The target was the ribosomal RNA small subunit methyltransferase G from Rhodobacterales, possibly one domain of it, and the binder was an antibody Fv made of a VH and a VL chain. Residues were numbered sequentially along each chain.

Target sequence: MDPQAELREADVDVSRETVETLEQYVRLLRTWNTKINIVAPGTVRDAWSRHIVDSAQLFPMMREGQHWLDVGSGGGLPGLVVAILAKEDARDLEVTCVESDARKCAFMRTVARELKLPVQILRARVEELEPQRADVISARALTQLPGLLDIASRHLSDGGVALFPKGEKYALEVEKARERWTFRCEQVQSKTHPDAVVLKIGDLRRA

Starting design: VH: QVQLVQSGAEVKKPGESVKVSCKASGYTFTNKRIHWVRQAPGQGLEWMGWISPLTGYTQYNEKFKGRVTITADKSTSTAYMELSSLRSEDTAVYYCARRDFAFKYWGQGTTVTVSS VL: DIQMTQSPSSLSASVGDRVTITCKASQNIRDRLAWYQQKPGKAPKLLISSASSLQSGVPSRFSGSGSGTDFTLTISSLQPEDFATYFCQQLRKKRLTFGQGTKVEIK

Modelled complex:
């Protein structure tokens, strides 16, 4: 399938120039993944679908906000993908990627430099950061939902929204999280994983 | 409260430079870009560029190529726009502005007059 | 660059009139268009974002419509405080551009 058409099926309409920038990111990811395991080796062959489109689908889910915090960013998924998409769109969006692993941060800084991305990359454990007051928080495969809501409660601004990709057992995680939290939750079906969702969470408060 | 408060009016001669300040309050300064827009007397609005206080990245309208410099000071929550090699056609009101989707928040404007 | 062309450049109208201002983009900008009102000596005031979304505190007599390249600002019943200059702006491409303005004057 045409890469641009695949993004369009995930509601991401971008120029061919942006597709080429994303392809450059994939090439950097593949090169570095041979030296450090940024992503699971079994996902590298299908990196466009498994990482790029999977990350990109989050971008249209947030129409407002000007600060996007990506927690446990790893190789910048979804954070650097969001930054690339925001570069083409005339949307004022500041992206911060948080990662504790020095080598993954070095990778992300290399990508940001080579692709001229206006991103902040913080080498830190998210628990040790001062509140970031982000309008959007994302995390891909970092921890279970109750732990993610602990992070969101510290770093979300008022009215901010969390976007958490989750597997088919997301309903159990939501039930467990509601023991400690009240929140508005919308499940958006994943465009890349038929049994997965993206949880769109707002109005987070302790129960 | 979101407020953008600009420095006062300036009178300059051709060939000089002007630096206009924009102090922001009521929000987290580093989370939002600051844009600069100018308006010559009786004319429309002209976008000049933006700065990200978070990253230091800027984008400029190429019309002003090499003459405009936008900076930000995180410690004072203040953005600056400097326009060099002034000409009489640079006489205008200069605004700083912040957008969500569109420019909802504007400074009060700074009149810069360039005359010989 | 995307050129934004407003029509008319100026108009004269009476209190109570229905006023229509158009804005045409040189390229498809989807709904990424804003309308501003500006009175002499004041900063522009945002009226409408996303082509049709009325800003909080803006009177309901203002409405916006259109998508793609053709957009309209309508004032259903002109009031004395509505005599001003109106600008459209595209927010689709990174070099932001404004229309040249439409001055609404009392007849």
């Amino acid at each position: 399938m045409d890469p641009q058409a695949e993004l369009r099926e995930a509601d991401v309409d971008v120029s061919r120039e942006t597709v080429e920038t994303l392809e450059q990111y994939v090439r950097l990811l593949r090169t570095w993944n041979t030296k450090i395991n940024i992503v699971a080796p079994g996902t590298v062959r299908d990196a466009w679908s498994r990482h790029i489109v999977d990350s990109a689908q989050l971008f249209p889910m947030m129409r407002e906000g000007q600060h996007w915090l990506d927690v446990g960013s790893g190789g910048g998924l979804p954070g650097l993908v969001v930054a690339i998409l925001a570069k083409e769109d005339a949307r004022d969006l500041e992206v911060t990627c948080v990662e504790s692993d020095a080598r993954k941060c070095a990778f992300m800084r290399t990508v940001a430099r080579e692709l001229k991305l206006p991103v902040q990359i913080l080498r830190a454990r998210v628990e040790e950061l001062e509140p970031q007051r982000a309008d959007v928080i994302s995390a891909r495969a970092l921890t279970q939902l109750p732990g993610l809501l602990d992070i969101a409660s510290r770093h979300l601004s008022d009215g901010g929204v969390a976007l958490f990709p989750k597997g088919e057992k997301y309903a159990l995680e939501v039930e467990k999280a509601r023991e400690r939290w009240t929140f508005r939750c919308e499940q958006v079906q994943s465009k890349t994983h038929p049994d997965a969702v993206v949880l769109k969470i707002g109005d987070l408060r302790r129960a | 409260q979101v407020q953008l408060v600009q420095s006062g009016a300036e009178v300059k001669k051709p060939g000089e430079s002007v630096k206009v300040s924009c102090k922001a309050s009521g929000y987290t300064f580093t989370n939002k870009r600051i844009h600069w827009v100018r308006q010559a007397p009786g004319q429309g609005l002209e976008w000049m560029g933006w700065i990200s206080p978070l990253t230091g990245y800027t984008q400029y309208n190429e019309k002003f190529k090499g003459r405009v410099t936008i900076t930000a000071d995180k410690s004072t929550s203040t953005a600056y726009m400097e326009l060099s090699s002034l000409r009489s056609e640079d006489t205008a009101v200069y605004y700083c502005a912040r957008r969500d989707f569109a420019f909802k928040y504007w400074g009060q404007g700074t009149t810069v007059t360039v005359s010989s | 660059d995307i050129q934004m062309t407003q029509s008319p450049s100026s108009l004269s109208a009476s209190v109570g009139d229905r006023v229509t201002i158009t804005c045409k983009a040189s390229q498809n900008i989807r709904d990424r268009l804003a309308w501003y009102q500006q009175k002499p000596g004041k900063a522009p005031k945002l009226l409408i974002s996303s082509a049709s979304s009325l800003q909080s505190g803006v009177p309901s007599r203002f409405s916006g419509s259109g998508s793609g390249t053709d957009f309209t600002l309508t004032i259903s019943s002109l009031q004395p405080e509505d005599f001003a200059t109106y600008f459209c702006q595209q927010l689709r491409k990174k070099r932001l551009t404004f229309g040249q303005g439409t001055k609404v004057e009392i007849k």

Structures and outcomes alike were computed: a model generated each interface, and the effect on binding was predicted by scoring it, with nothing measured.

In the starting model, VH did most of the work. Its Arg33 and Arg99 both formed salt bridges with the target's Asp92, and Arg33 also reached the target's Glu94. VH His35 hydrogen-bonded to Asp92 and VH Ser52 to Glu94. Close by, VH Leu54, Thr55 and Tyr57 lay against the target's Gln120, Pro118 and Val119. VH Lys32 and Asp100 met the target's Gln66. VL contributed mainly charge, with Arg30 paired to the target's Asp13 and Arg32 to its Asp89.

In the first trial, VH Thr55 to Val and VL Leu91 to Tyr were introduced into the starting design, and predicted binding improved. The pair was carried forward as the incumbent. VH Thr55 had rested on the target's Pro118 and Val119; Val55 rested on Pro118 and Gln120. Losing a hydroxyl beside proline probably suited this greasy spot. VL Tyr91 made only glancing contact with the target's Asp89 and Ala90, much as Leu91 had with Ala90. The two mutations were not separated, so neither could be credited alone.

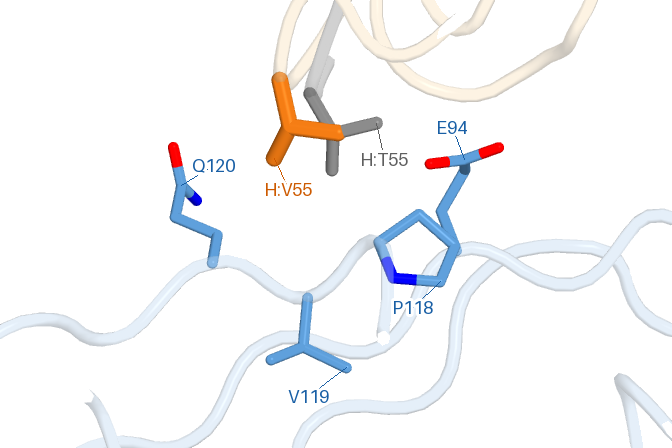
VH Thr55 to Val, with the old side chain in gray, the new one in orange and the target's Glu94, Pro118, Val119 and Gln120 in blue. Only one of the repeated predictions is pictured each time, with dashes for its possible hydrogen bonds; some don't hold up in repeat predictions, and the text doesn't count them.

The next trial took VH Arg99 to Val and Asp100 to Ser. Carrying both, the binder was predicted to be badly impaired in binding relative to the incumbent, which stayed in place. Arg99 had paired with the target's Asp92, and its side chain had hydrogen-bonded to the backbone of Ala90, while Asp100 had hydrogen-bonded to Gln66. The variant could not be placed reliably, so its new contacts were unknown. Valine has no charge to offer Asp92, which probably contributed to the loss.

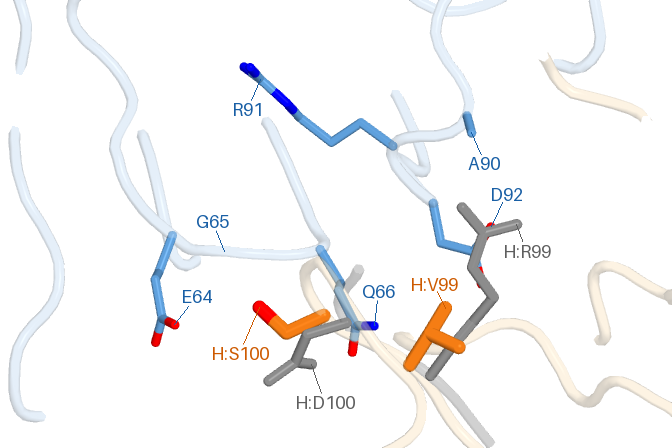
VH Arg99 to Val and Asp100 to Ser, near the target's Gln66, Ala90 and Asp92.

VH Arg33 to Tyr and Ser52 to Gln, within the binding region, were together predicted to disfavor binding strongly, and the incumbent was kept. Arg33 had bridged the target's Asp92 and Glu94 and hydrogen-bonded to the backbone of Leu93; Ser52 had hydrogen-bonded to Glu94. No trustworthy placement emerged for the pair. Tyrosine is neutral and could not replace arginine's salt bridges, a likely part of the problem.

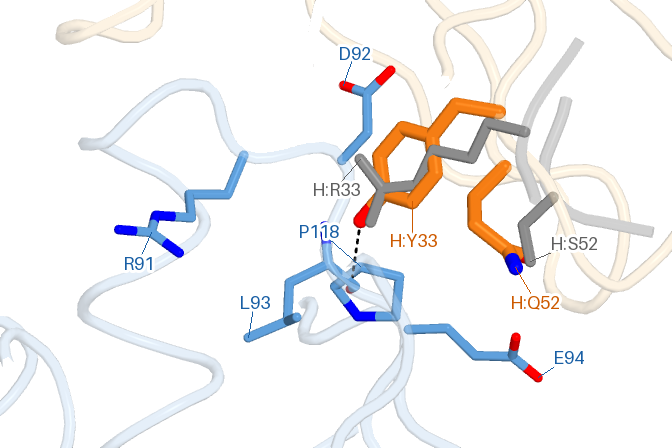
VH Arg33 to Tyr and Ser52 to Gln, beside the target's Asp92, Leu93 and Glu94.

My read on the following trial, VH Lys32 to His, Arg33 to Asn and Arg99 to Tyr with VL Arg30 to Ala: probably a large loss in predicted affinity. The incumbent stood. Lys32 had paired with the target's Asp135 and lain against Gln66, Arg33 and Arg99 had held the acidic patch, and VL Arg30 had paired with Asp13. The model gave no dependable view of what replaced these contacts. The shared feature was lost positive charge opposite acids, which probably hurt, though the four mutations could not be ranked.

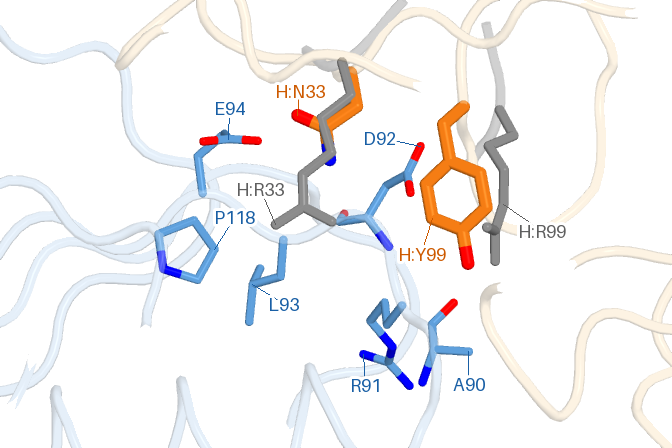
VH Arg33 to Asn and Arg99 to Tyr, laid onto the earlier pose near the target's Asp92 and Glu94.

When VH Lys32 to Tyr, His35 to Lys and Leu54 to Gln were introduced into the incumbent with VL Arg32 to Lys, predicted binding declined sharply. The incumbent was retained. Lys32 had met Gln66 and Asp135 on the target, His35 had hydrogen-bonded to Asp92, Leu54 had covered Gln120, and VL Arg32 had paired with Asp89. Two of the changes kept or added positive charge, so charge alone did not explain the result. With the variant's position uncertain, the contacts could not identify the culprit.

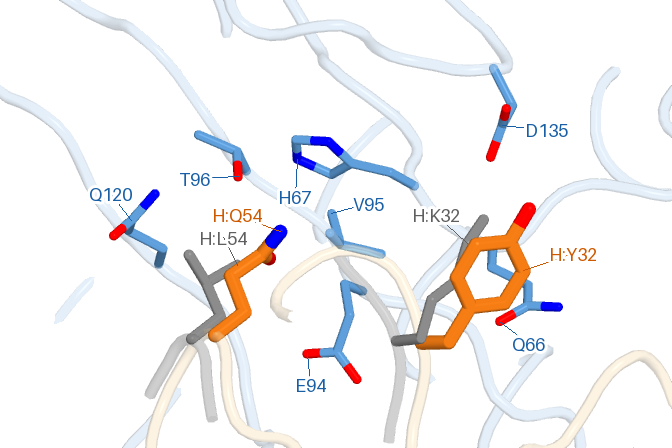
VH Leu54 to Gln and Lys32 to Tyr, laid onto the earlier pose near the target's Gln66, Gln120 and Asp135.

VH Arg99 to Asn and Asp100 to Gly came next. Carrying them, the binder was predicted to be heavily impaired in binding relative to the incumbent, which remained unchanged. The same two places were affected as before: Arg99 at the target's Asp92 and Ala90, and Asp100 at Gln66. Asparagine is polar but uncharged, so polarity without charge probably did not make up for arginine. Glycine also removed the side chain that had reached Gln66. How the variant would have sat was unclear.

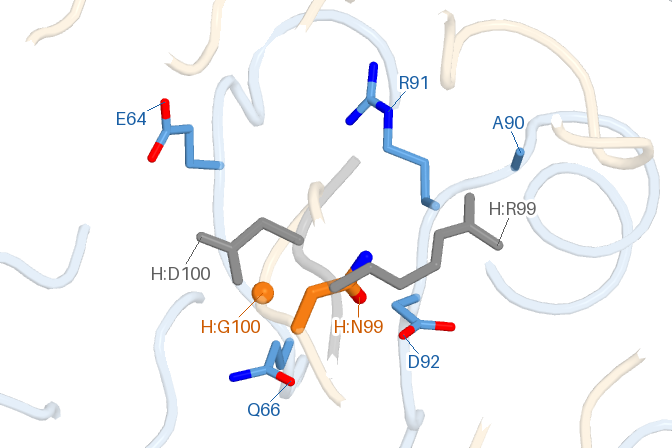
VH Arg99 to Asn and Asp100 to Gly, near the target's Glu64, Gln66 and Asp92.

VH Leu54 to Arg, Tyr57 to Phe and Arg99 to Ala, with VL Lys94 to Leu, were together predicted to disfavor binding by a wide margin. The incumbent held. This variant did yield readable contacts. Arg54 gained a salt bridge with the target's Glu94 and a hydrogen bond to His67, Phe57 covered Pro118 and Val119, and VL Leu94 settled against Ala90. Against that, Ala99 kept its backbone hydrogen bond to Gln66 but lost the salt bridge with Asp92, and VH Asn31 lost its hold on His67. The new contacts apparently did not compensate for the losses.

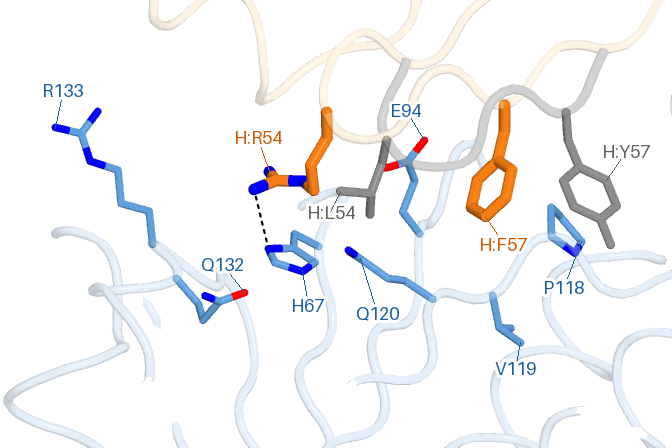
VH Leu54 to Arg and Tyr57 to Phe, near the target's His67, Glu94, Pro118 and Val119.

My read on VH His35 to Arg with VL Arg30 to Asp: probably a large loss in predicted affinity, so the incumbent was kept. VH His35 had hydrogen-bonded to the target's Asp92, and VL Arg30 had paired with Asp13. The VL change put an acid where a base had faced an acid, so repulsion was a plausible contributor. No firm pose was available to show what Arg35 did, and the two effects stayed entangled.

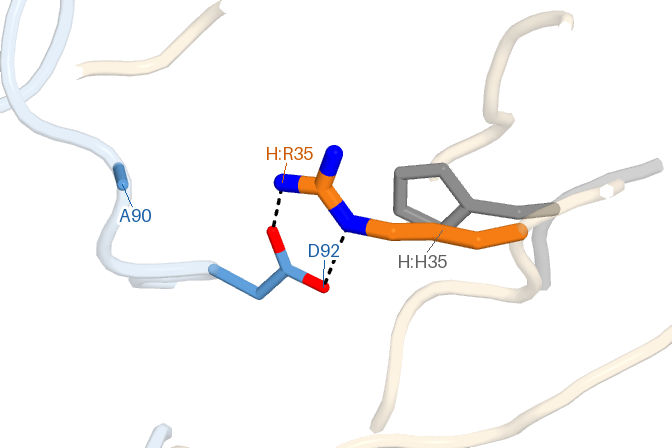
VH His35 to Arg, near the target's Ala90 and Asp92.

When VH Lys32 to Tyr and Arg33 to Ser were introduced into the incumbent, predicted binding fell steeply, and the incumbent was left as it was. Lys32 had contacted the target's Gln66 and Asp135, while Arg33 had spanned Asp92 and Glu94. Serine is short and neutral, so it probably could not replace Arg33's reach or charge. The model was too unsure of the complex to show any substitute contacts.

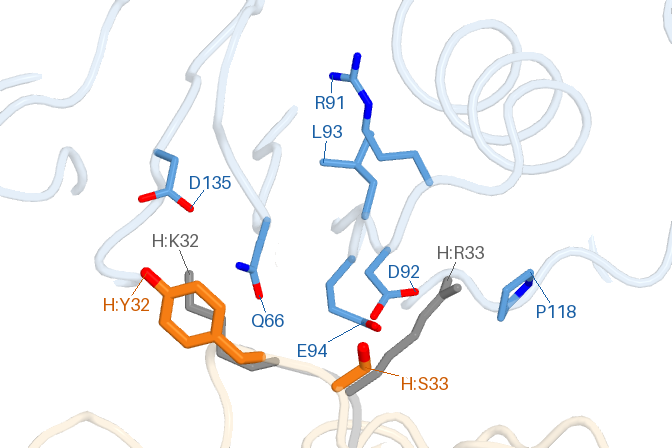
VH Arg33 to Ser and Lys32 to Tyr, laid onto the earlier pose near the target's Gln66, Asp92, Glu94 and Asp135.

The next mutations were VH Tyr57 to Phe and VL Lys94 to Phe. Carrying both, the binder was predicted to be improved in binding relative to the incumbent, and it became the new incumbent. Tyr57 had covered only the target's Pro118; Phe57 spread over Lys116, Leu117 and Pro118. Dropping the hydroxyl probably suited this largely nonpolar stretch. VL Phe94, like Lys94 before it, only brushed Ala90, so its share of the gain was unclear.

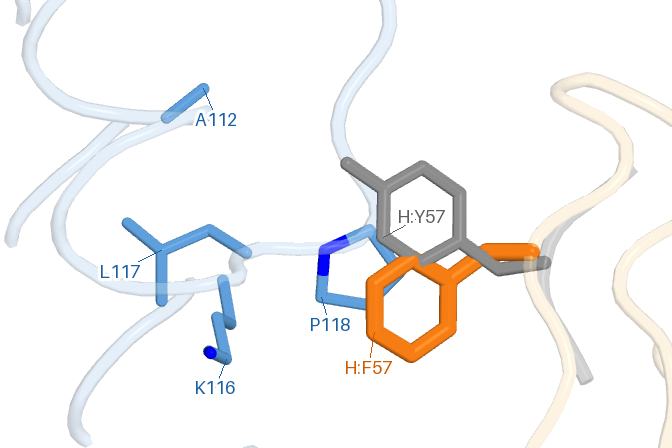
VH Tyr57 to Phe, near the target's Lys116, Leu117 and Pro118.

VH His35 to Arg and Arg99 to Tyr, both in the binding region, were together predicted to disfavor binding strongly. The incumbent was unchanged. Arg35 took over much of the lost chemistry, with a salt bridge to the target's Asp92 and a hydrogen bond to the backbone of Ala90, while Tyr99 lay against Arg91 and Asp92. Yet Asn31 of VH lost its contacts with His67 and Arg133. Moving the positive charge from position 99 to 35 was apparently not an equal trade.

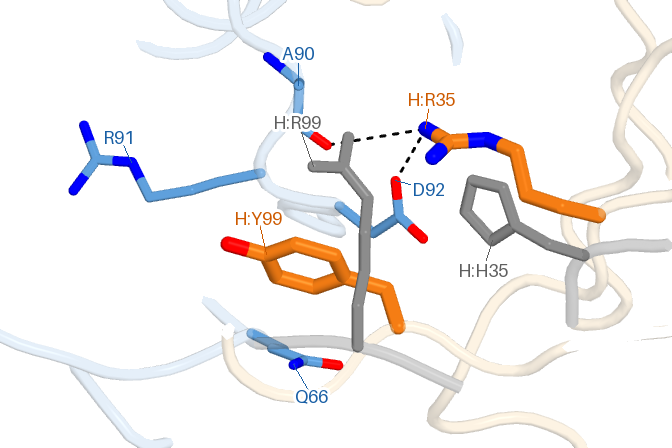
VH Arg99 to Tyr and His35 to Arg, near the target's Gln66, Ala90, Arg91 and Asp92.

My read on VH Asn31 to Arg, Thr58 to Pro, Phe101 to Leu and Ala102 to Gly: probably a gain in predicted affinity. The four were carried forward together as the incumbent. Asn31 had hydrogen-bonded to the target's His67 and the backbone of Arg133. Arg31 lay against both residues, and its side chain hydrogen-bonded to the backbone of Gln132 and Arg133. Its longer, polar side chain probably helped, despite sitting near the like-charged Arg133. Leu101 gave up Phe101's packing on Arg63, Glu64 and Arg91, and positions 58 and 102 had no steady target contact before or after. The gain could not be assigned to one mutation.

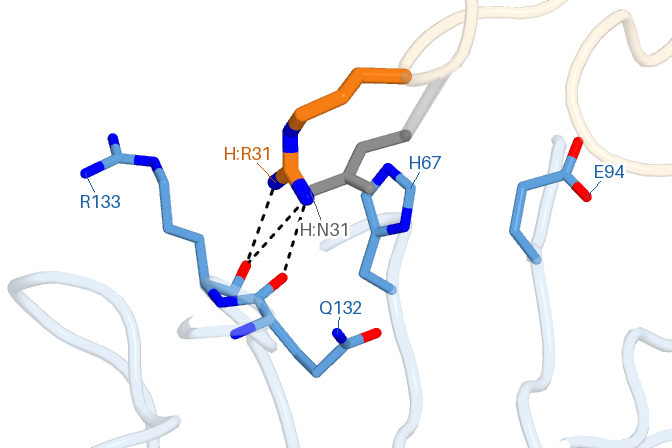
VH Asn31 to Arg, near the target's His67, Gln132 and Arg133.

When VH Arg33 to Asn and VL Lys93 to Ile were introduced into the incumbent, predicted binding dropped greatly, and the incumbent stayed. VH Arg33 had bridged the target's Asp92 and Glu94, whereas VL Lys93 had only grazed Glu88, Asp89 and Ala90. The larger lost role was therefore at position 33, where neutral asparagine probably fell short. This remained an inference, since the pair was not split and the variant's pose was unreliable.

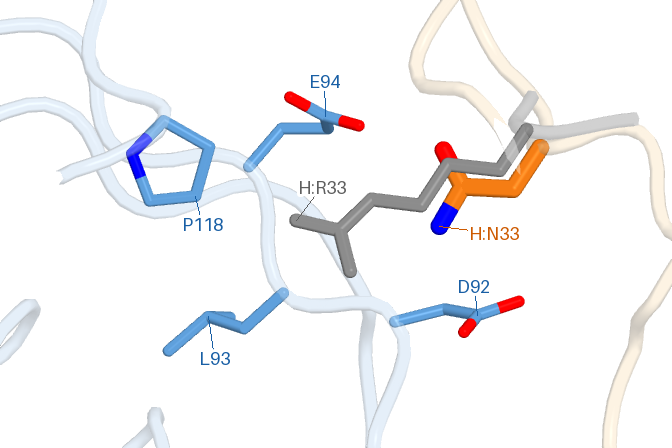
VH Arg33 to Asn, laid onto the earlier pose near the target's Asp92, Leu93 and Glu94.

VH Arg33 to Tyr, Ser52 to Asp and Leu101 to Arg were then combined with VL Tyr91 to Pro. Carrying all four, the binder was predicted to be severely impaired in binding relative to the incumbent, which was kept. Arg33's salt bridges and Ser52's hydrogen bond to the target's Glu94 were both at stake, while VH Leu101 and VL Tyr91 had made only slight contact. Replacing a base with a neutral residue and adding an acid near Glu94 probably worked against binding. The new arrangement could not be resolved with confidence.

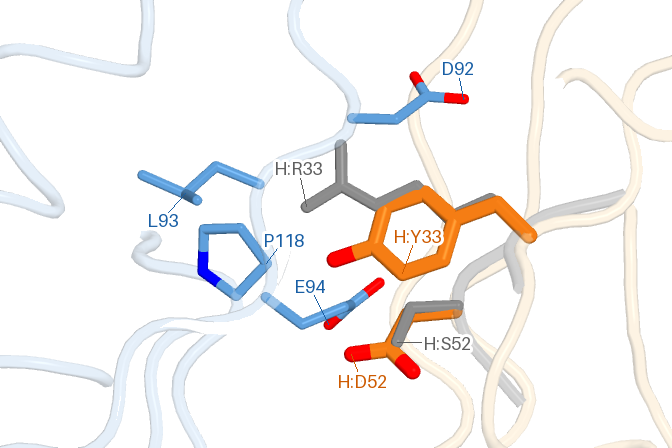
VH Arg33 to Tyr and Ser52 to Asp, laid onto the earlier pose near the target's Asp92, Glu94 and Pro118.

VH Trp50 to Phe, Ser52 to Asp, Phe57 to Tyr and Leu101 to Phe, all within the binding region, were together predicted to disfavor binding strongly. The incumbent remained. The whole pose shifted. Phe50 and Tyr57 lost steady contact with the target, including the cover Trp50 and Phe57 had given Pro118. Asp52 moved onto Pro118, and Phe101 onto Gly65 and Gln66. Arg31 left His67 and Gln132 to pair with Glu94. The lost aromatic cover probably mattered, but the shift prevented blame from being assigned to one mutation.

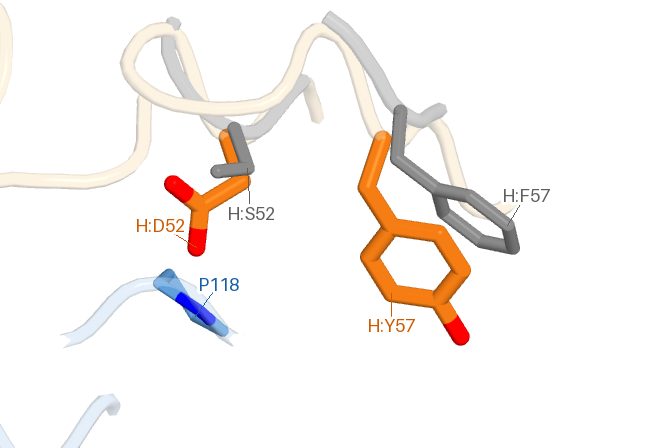
VH Phe57 to Tyr and Ser52 to Asp, with the old binder laid onto the new pose beside the target's Pro118.

The overall best was thus the incumbent formed by VH Asn31 to Arg, Thr58 to Pro, Phe101 to Leu and Ala102 to Gly, on top of the mutations carried before them. Its predicted binding was far better than the starting design's, and its modelled interface was confident.

Final design: VH: QVQLVQSGAEVKKPGESVKVSCKASGYTFTRKRIHWVRQAPGQGLEWMGWISPLVGFPQYNEKFKGRVTITADKSTSTAYMELSSLRSEDTAVYYCARRDLGFKYWGQGTTVTVSS VL: DIQMTQSPSSLSASVGDRVTITCKASQNIRDRLAWYQQKPGKAPKLLISSASSLQSGVPSRFSGSGSGTDFTLTISSLQPEDFATYFCQQYRKFRLTFGQGTKVEIK

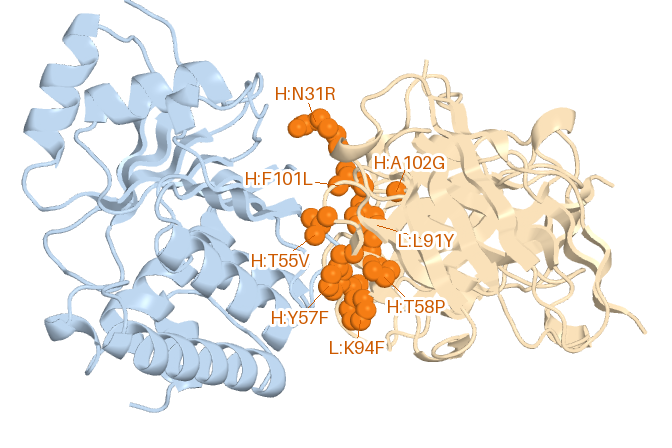
The whole final complex, with the target in pale blue, the binder in pale orange and the side chains that differ from the start as orange spheres.

For this target, the predictions favored a VH-led interface built around the acidic Asp92 and Glu94. VH positions 33 and 99 were best kept as arginine: tyrosine, asparagine and serine at 33, and valine, asparagine, alanine and tyrosine at 99, appeared only in variants that fell far behind, though always with other mutations. VH His35 and Ser52 were also favored as they stood, as small or modest polar partners for Asp92 and Glu94. Lysine or arginine at 35, and glutamine or aspartate at 52, came only with large predicted losses, again never alone.

Along the target's Pro118 ridge, the predictions favored nonpolar cover: VH Trp50, Val55 and Phe57, with Leu54 against Gln120. At VH position 31, a long polar side chain such as arginine looked useful for reaching the backbone of Gln132 and Arg133. Lys32 and Asp100 were best left in place near Gln66, with less certainty about their separate worth. The main things to avoid were giving up the arginines facing the acidic patch, placing an acid beside Glu94, and counting on a new salt bridge elsewhere to repay the loss.